# Editing a nanobody against a Dickeya ASCH domain-containing protein

The surface covered by this nanobody combines a helical face, bearing charged and hydrophobic side chains, with a short strand and loops rich in serine, proline and phenylalanine. It belongs to an ASCH domain-containing protein from Dickeya, of which the sequence here may be a single domain.

Target: MKALSIRQSWAWLIVNGYKDIENRSWHTKYRGQVLIHAAATMPTPAEWREAMRVAQLAGAPAIPSFEMMDKGGIVGYATITGTCESSSSPWFFGPVGFMKLSG

Starting nanobody: QVQLQESGGGLVQAGGSLRLSCAASGSTSSINVMDWDRQAPGKQRELVATIKKDGITVYADSVKGRFTISRDNAKNTVYLQMNSLKPEDTAVYYCNARVFREDDGIKSYWGQGTQVTVSS

Folding the sequences together gives this model.
Amino acid sequence: MKALSIRQSWAWLIVNGYKDIENRSWHTKYRGQVLIHAAATMPTPAEWREAMRVAQLAGAPAIPSFEMMDKGGIVGYATITGTCESSSSPWFFGPVGFMKLSG
Amino acid sequence: QVQLQESGGGLVQAGGSLRLSCAASGSTSSINVMDWDRQAPGKQRELVATIKKDGITVYADSVKGRFTISRDNAKNTVYLQMNSLKPEDTAVYYCNARVFREDDGIKSYWGQGTQVTVSS
């Protein structure tokens, strides 16, 4: 099974069903289930604030502290159903979005 | 690498309208998303409107139906048309540009802000 490594808090938002798009600079033909690996790297304060800012726009709940999140391993899975270059999702900024369902 | 300059703030009566402008310069072709945020006294900054490269827009619930974000690509300028203004819209309004960076995810560039005051 393929895995996708994602920084926290973005990984938490995906596996809990709040974030429906993963942004990349490339398309993939892969469709199906993907394991979500949460990177162990501590995000900068600016990265953390950006996640909170978009979560507020999207109506997602308050994001738990980094210390409370699982990291450095597989934290869940999602399904890649397609890729897009355009989306109304607040989580899409491009240039390419991997459309996902939470696991 | 991106510079943003807001304009168009001021004092307006409740129920009135105001149009903010944000002129972008520098590496403007790298911008994926333009945003308007606001910060009221004693409150945290709030993202209120977004326009994406493809022209799709997203709005916070608090401004839906009253605010419209738009873009003039020839002028590298983004606008926020604010109608039916309320005293609770009083804030400093900031323009933001988001650039995708593979290793950092998103890089944000901020303007200096423009004051909007809505009197009753």

All structures and all judgements of whether an edit helped binding were computed, not measured. Each mutant was made from, and compared with, the best design so far, called the current lead. Residues are numbered sequentially along each chain, not by an antibody scheme.

## 1. D35Y

The CDR1 edit D35Y ranked far lower than the starting design. Binder D35 had formed a salt bridge with R53 on the target's helical face, and the mutant could not be placed reliably. Tyrosine removes the charge and adds bulk, either of which might disturb that pairing.

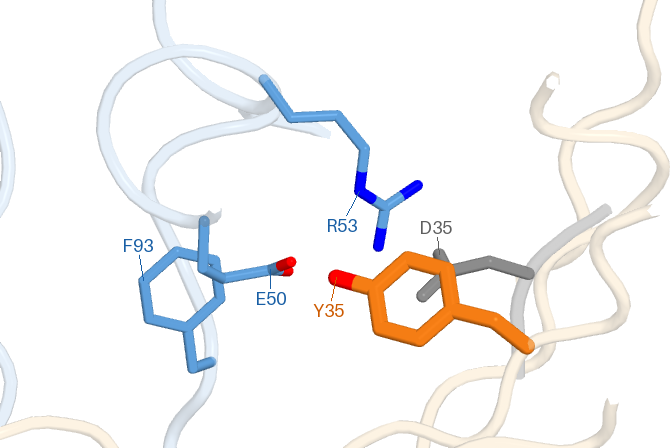
Binder edit D35Y beside target E50, R53 and F93, with the old side chain gray, the new one orange and target residues blue. In every panel, a dashed line is a polar contact in that particular model; the description keeps to bonds found in a majority of the models.

## 2. T50W

T50W, in CDR2, was predicted to be severely damaging. The threonine had only grazed target L57, and with tryptophan no dependable complex emerged. A lightly contacting residue need not have space around it, and the indole may have been too large.

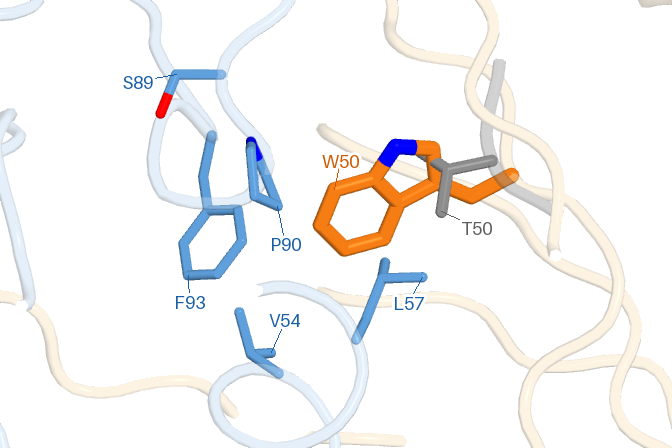
T50W near target V54, L57, S89, P90 and F93.

## 3. D35T

With D35T the modelled interaction became much weaker. The binding arrangement was left uncertain. Threonine is small and polar but cannot form a salt bridge with target R53, which suggests that excess bulk was not the only difficulty at this position.

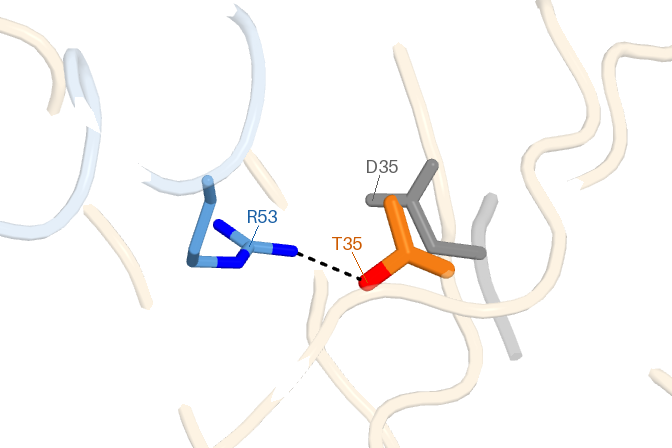
D35T beside target R53.

## 4. D35Q

D35Q fell far below the current lead. No trustworthy placement was obtained. Glutamine can hydrogen-bond to arginine, but its longer, neutral side chain was apparently no substitute for the aspartate facing target R53.

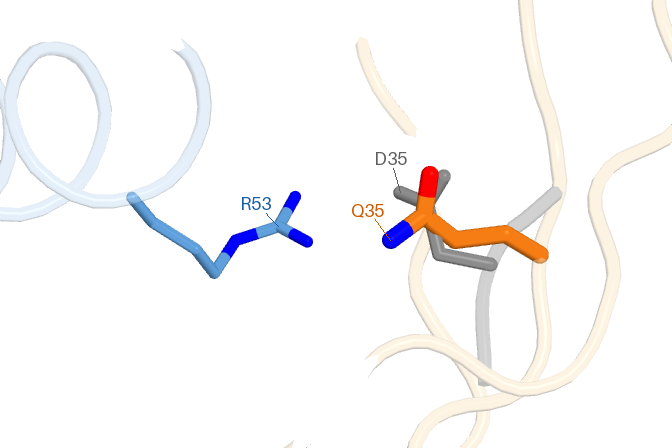
D35Q with target R53.

## 5. D54H

The CDR2 edit D54H ranked lower. Binder D54 had hydrogen-bonded to target S86 and rested against it. Histidine kept the packing but bonded to the backbone of target E85 instead, perhaps a poorer way to hold this loop. Elsewhere, binder R98 gained contact with target F93, while binder L47 lost its backbone hydrogen bond to target Q56 and binder K52 no longer lay against target F92.

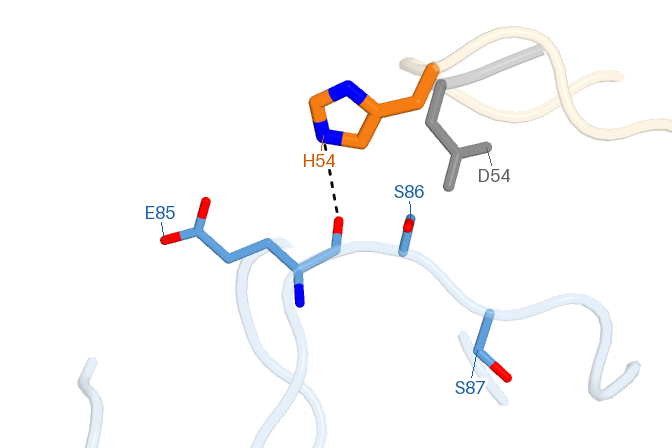
D54H beside target E85, S86 and S87.

## 6. D54Q

D54Q was predicted to be highly damaging. Like histidine, glutamine stayed against target S86 but moved its hydrogen bond to the E85 backbone, and binder L47 again lost its bond to target Q56. Both results suggest that a short carboxylate suits the serine hydroxyl. The contacts do not explain why glutamine fared worse.

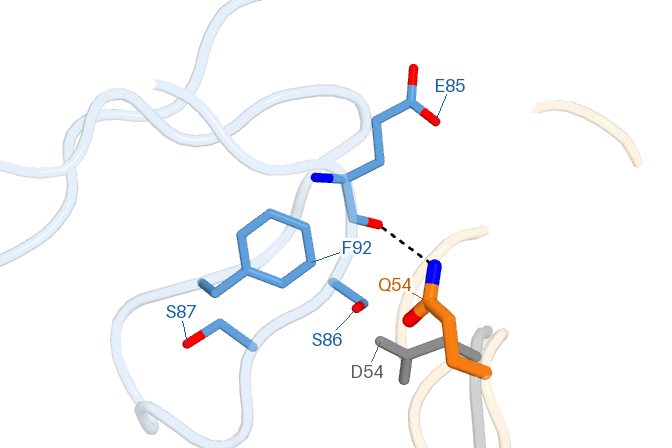
D54Q near target E85, S86, S87 and F92.

## 7. K52Y

The modelled interaction weakened sharply with K52Y in CDR2. The lysine had lain against target F92 and hydrogen-bonded to the backbone of S87, S89 and F92, whereas the mutant had no reliable position. An ammonium group can serve several backbone carbonyls at once, which a tyrosine hydroxyl probably could not reproduce.

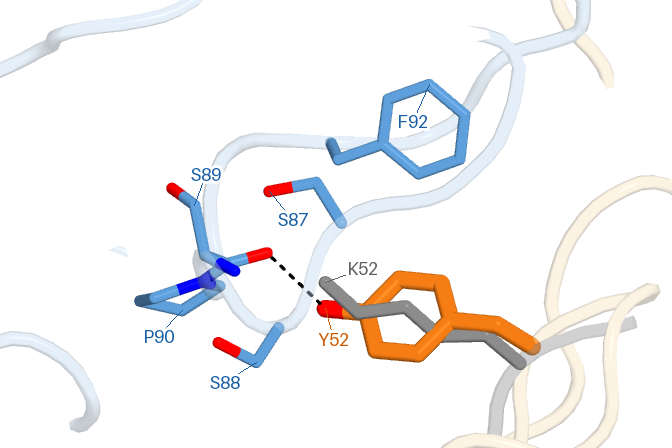
K52Y beside target S87, S88, S89, P90 and F92.

## 8. N32Y

N32Y, in CDR1, ranked below the current lead. The asparagine had brushed target F93, G94 and P95, and tyrosine settled against P95. The surrounding contacts shifted as they had with D54H. Aromatic rings often pair well with proline, so the contacts offer no clear reason for the decline.

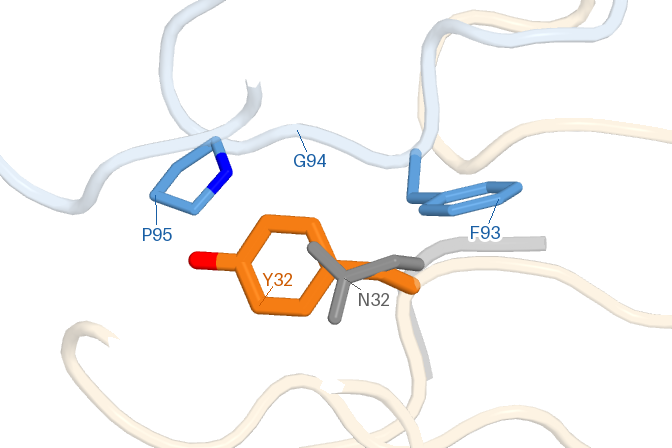
N32Y near target F93, G94 and P95.

## 9. S108G

A large drop in rank followed S108G in CDR3. The serine had hydrogen-bonded to target E50, and the mutant's placement was uncertain. Glycine removes the hydroxyl but also loosens the backbone, so the cost cannot be assigned to the lost bond alone.

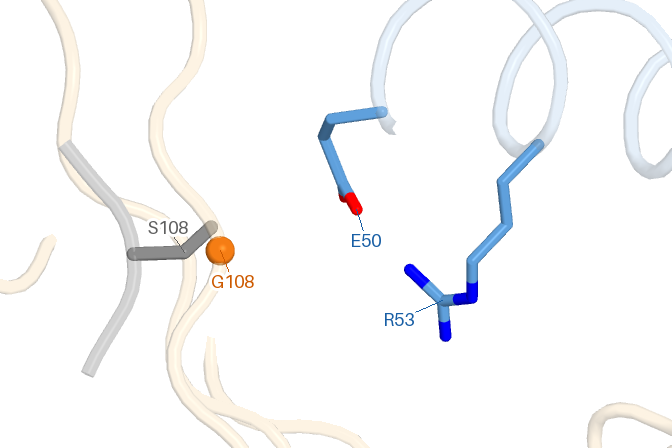
S108G beside target E50 and R53.

## 10. T50Y

T50Y made the modelled interaction much weaker. Tyrosine pressed against target L57, which threonine had hardly reached. However, binder framework residues L47 and W110 both lost their packing with target R53, and L47 lost its bond to target Q56. Together with T50W, this suggests that a large ring here disturbs the fit against the helix.

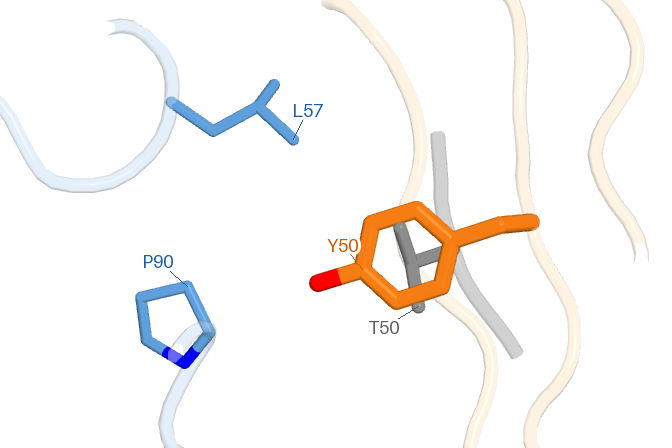
T50Y near target L57 and P90.

## 11. V33L

The CDR1 edit V33L was predicted to be tolerated, ranking about level, and the current lead was kept. Leucine preserved valine's hydrophobic contact with target F93. The surrounding shifts seen with D54H and N32Y recurred here without penalty, so they were unlikely to explain those declines by themselves.

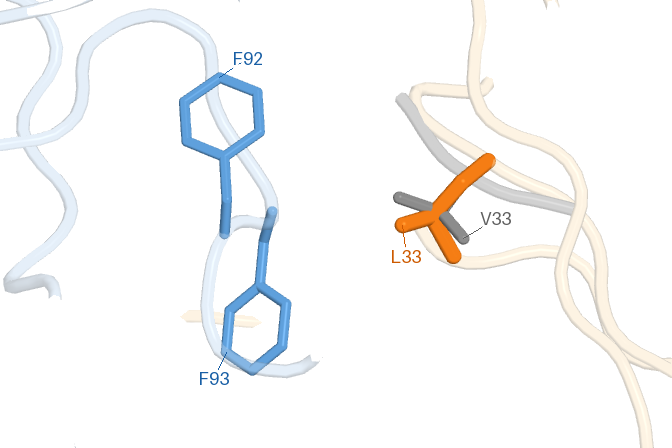
V33L beside target F92 and F93.

## 12. D35E

D35E ranked far lower. Although glutamate retains the charge that had paired with target R53, no convincing complex was obtained. With tyrosine, threonine and glutamine also disfavored, the position appeared to need both a negative charge and the short reach of aspartate.

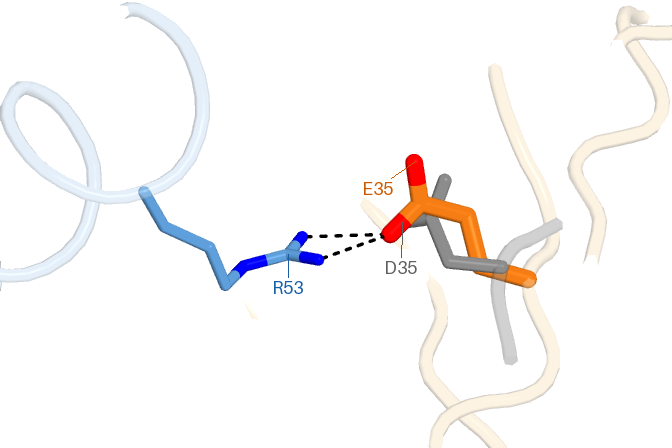
D35E beside target R53.

## 13. R98Y

R98Y, in CDR3, was predicted to do severe damage. The arginine had formed a salt bridge with target E50, while lying near the like-charged target R53. Tyrosine hydrogen-bonded to both and lay against E50 and F93, but binder L47 lost its contacts with target R53 and Q56, and binder K52 its packing with target F92. The new contacts apparently did not repay the lost ion pair and altered fit.

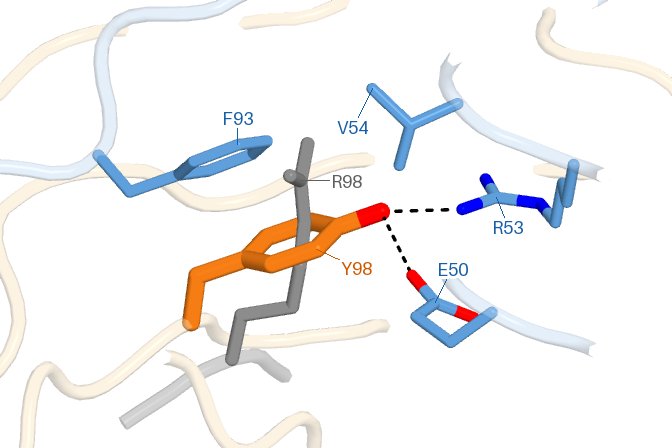
R98Y among target E50, R53, V54 and F93.

## 14. G105Y

The CDR3 edit G105Y ranked higher and became the current lead. Glycine had made only marginal contact with target F93, whereas tyrosine lay against target R7 and E47, and neighboring binder D104 gained packing with target E22. The ring probably helped by covering surface that glycine left unused. The gain came despite losing the binder L47 bond to target Q56 and the binder K52 packing with target F92.

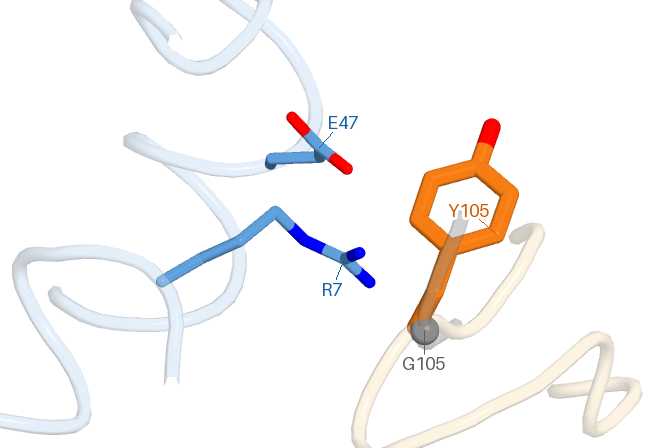
G105Y beside target R7 and E47.

## 15. D104Y

D104Y left the modelled interaction essentially unchanged and was not carried forward. The CDR3 aspartate had formed a salt bridge with target K19, hydrogen-bonded to N23 and lain against the like-charged E22. Tyrosine exchanged these for packing with target R7, and binder D103 lost a salt bridge with target R24. Relief of repulsion and new packing may have offset the polar losses.

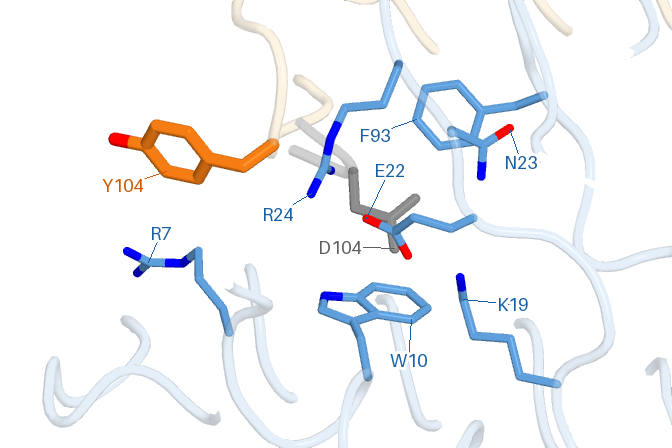
D104Y among target R7, W10, K19, E22, N23, R24 and F93.

## 16. D35Q

D35Q, now made alongside Y105, was predicted to be severely damaging. Replacing the aspartate that paired with target R53 again left the placement uncertain. The added CDR3 contacts evidently could not compensate.

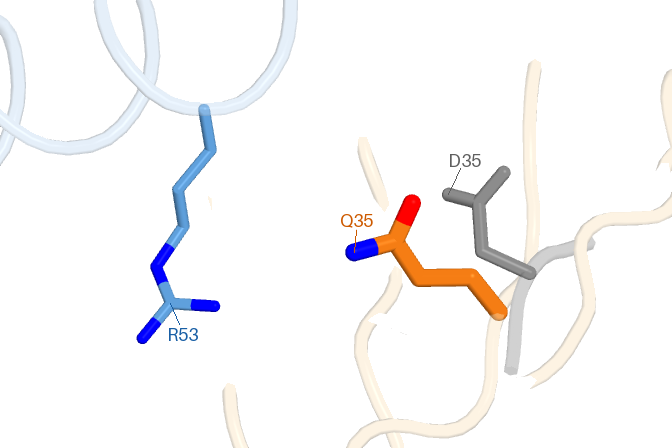
D35Q in the Y105 background, beside target R53.

## 17. Y105F

Y105F ranked about the same as the current lead, which kept its tyrosine. Phenylalanine stayed against target E47 but not R7, and binder N96 lost a hydrogen bond to target R53. The ring, more than the hydroxyl, therefore seemed to supply the benefit at this position.

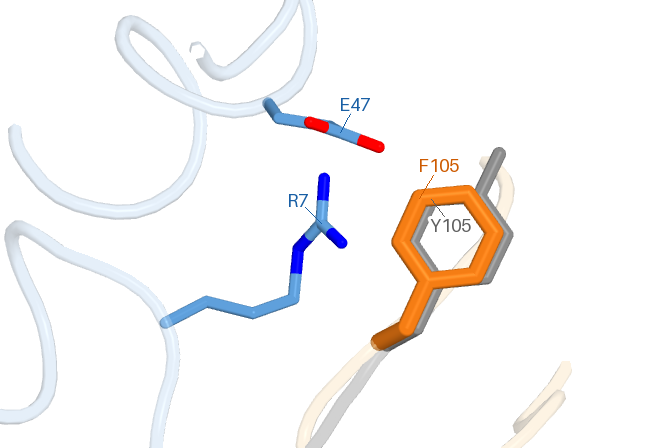
Y105F near target R7 and E47.

## 18. I106P

I106P, in CDR3, was predicted to be advantageous and joined Y105 in the current lead. Proline kept isoleucine's packing with target E50 and F93. Binder N32 now met target F93, and binder R101 formed a salt bridge with target E47, though close to the like-charged R7. Proline may have held the loop in a favorable shape. Binder D103 lost its salt bridge with target R24, and binder S108 its bond to target E50, suggesting that this bond was dispensable here.

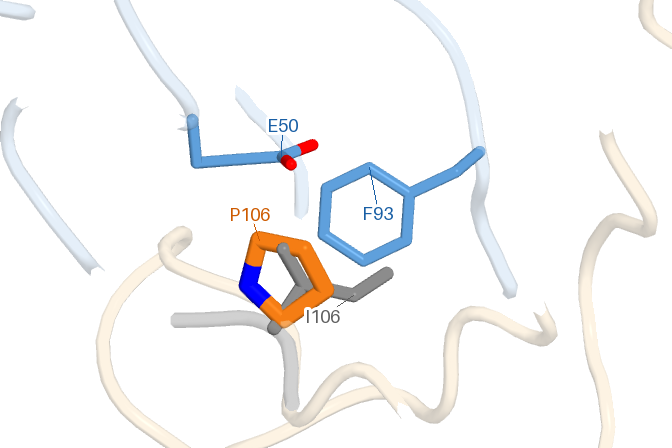
I106P beside target E50 and F93.

## 19. V33K

With V33K the modelled interaction became far weaker. Lysine still lay against target F93, but binder D103 lost its packing and salt bridge with target R7 and moved away from the like-charged E47. New contacts from binder D54, R98 and E102 to target S86, E50 and S25, respectively, did not compensate. Since leucine had been tolerated in an earlier lead, placing a charge in this hydrophobic contact was a plausible cause.

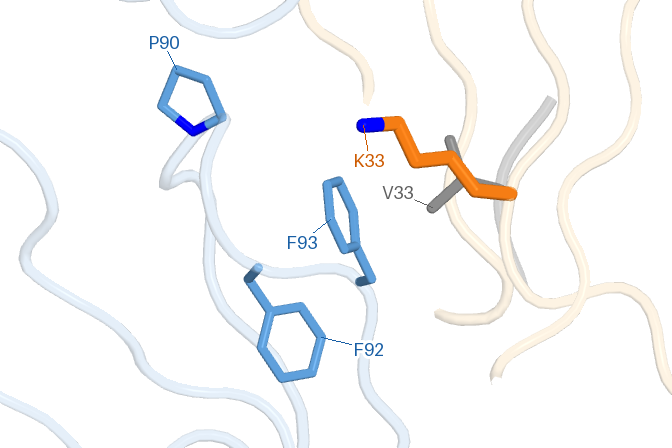
V33K near target P90, F92 and F93.

## What the predictions favor

The best design carried G105Y and I106P. It ranked far higher than the starting nanobody, and its interface was predicted with confidence.

Final nanobody: QVQLQESGGGLVQAGGSLRLSCAASGSTSSINVMDWDRQAPGKQRELVATIKKDGITVYADSVKGRFTISRDNAKNTVYLQMNSLKPEDTAVYYCNARVFREDDYPKSYWGQGTQVTVSS

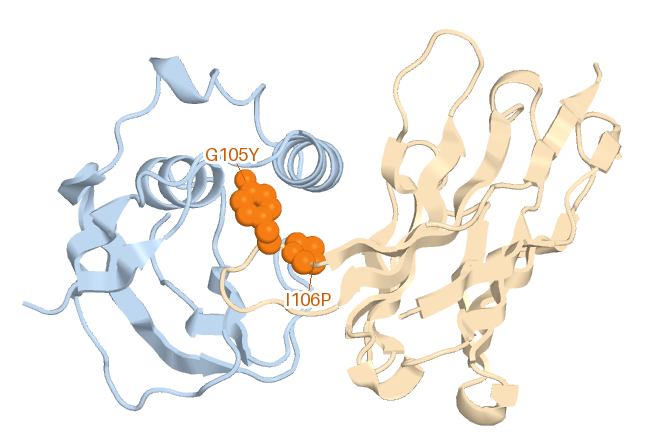
The final complex, with the target pale blue, the binder pale orange and side chains that differ from the start shown as orange spheres.

On the helical face, the predictions favor aspartate at binder position 35 opposite target R53, and arginine at 98 opposite target E50. Binder D37, L47, N96 and W110 also met R53, although they were never edited. Along the serine-rich loop, they favor lysine at binder position 52 for the target backbone and aspartate at 54 for target S86.

Target F93 was best met by nonpolar side chains: valine or leucine at binder position 33 and proline at 106, alongside the unedited F100. An aromatic ring at binder position 105 was favored near target E47. In the final model, that tyrosine also reached target R7, Q8, W10 and E50 and hydrogen-bonded to the backbone of Q8 and S9. Binder position 104 accepted either aspartate or tyrosine.

The predictions argue against large rings at binder position 50, tyrosine at 32, lysine at 33 and glycine at 108. They also disfavor replacing the charged residues at 35, 52, 54 and 98, including even the conservative exchange of D35 for glutamate.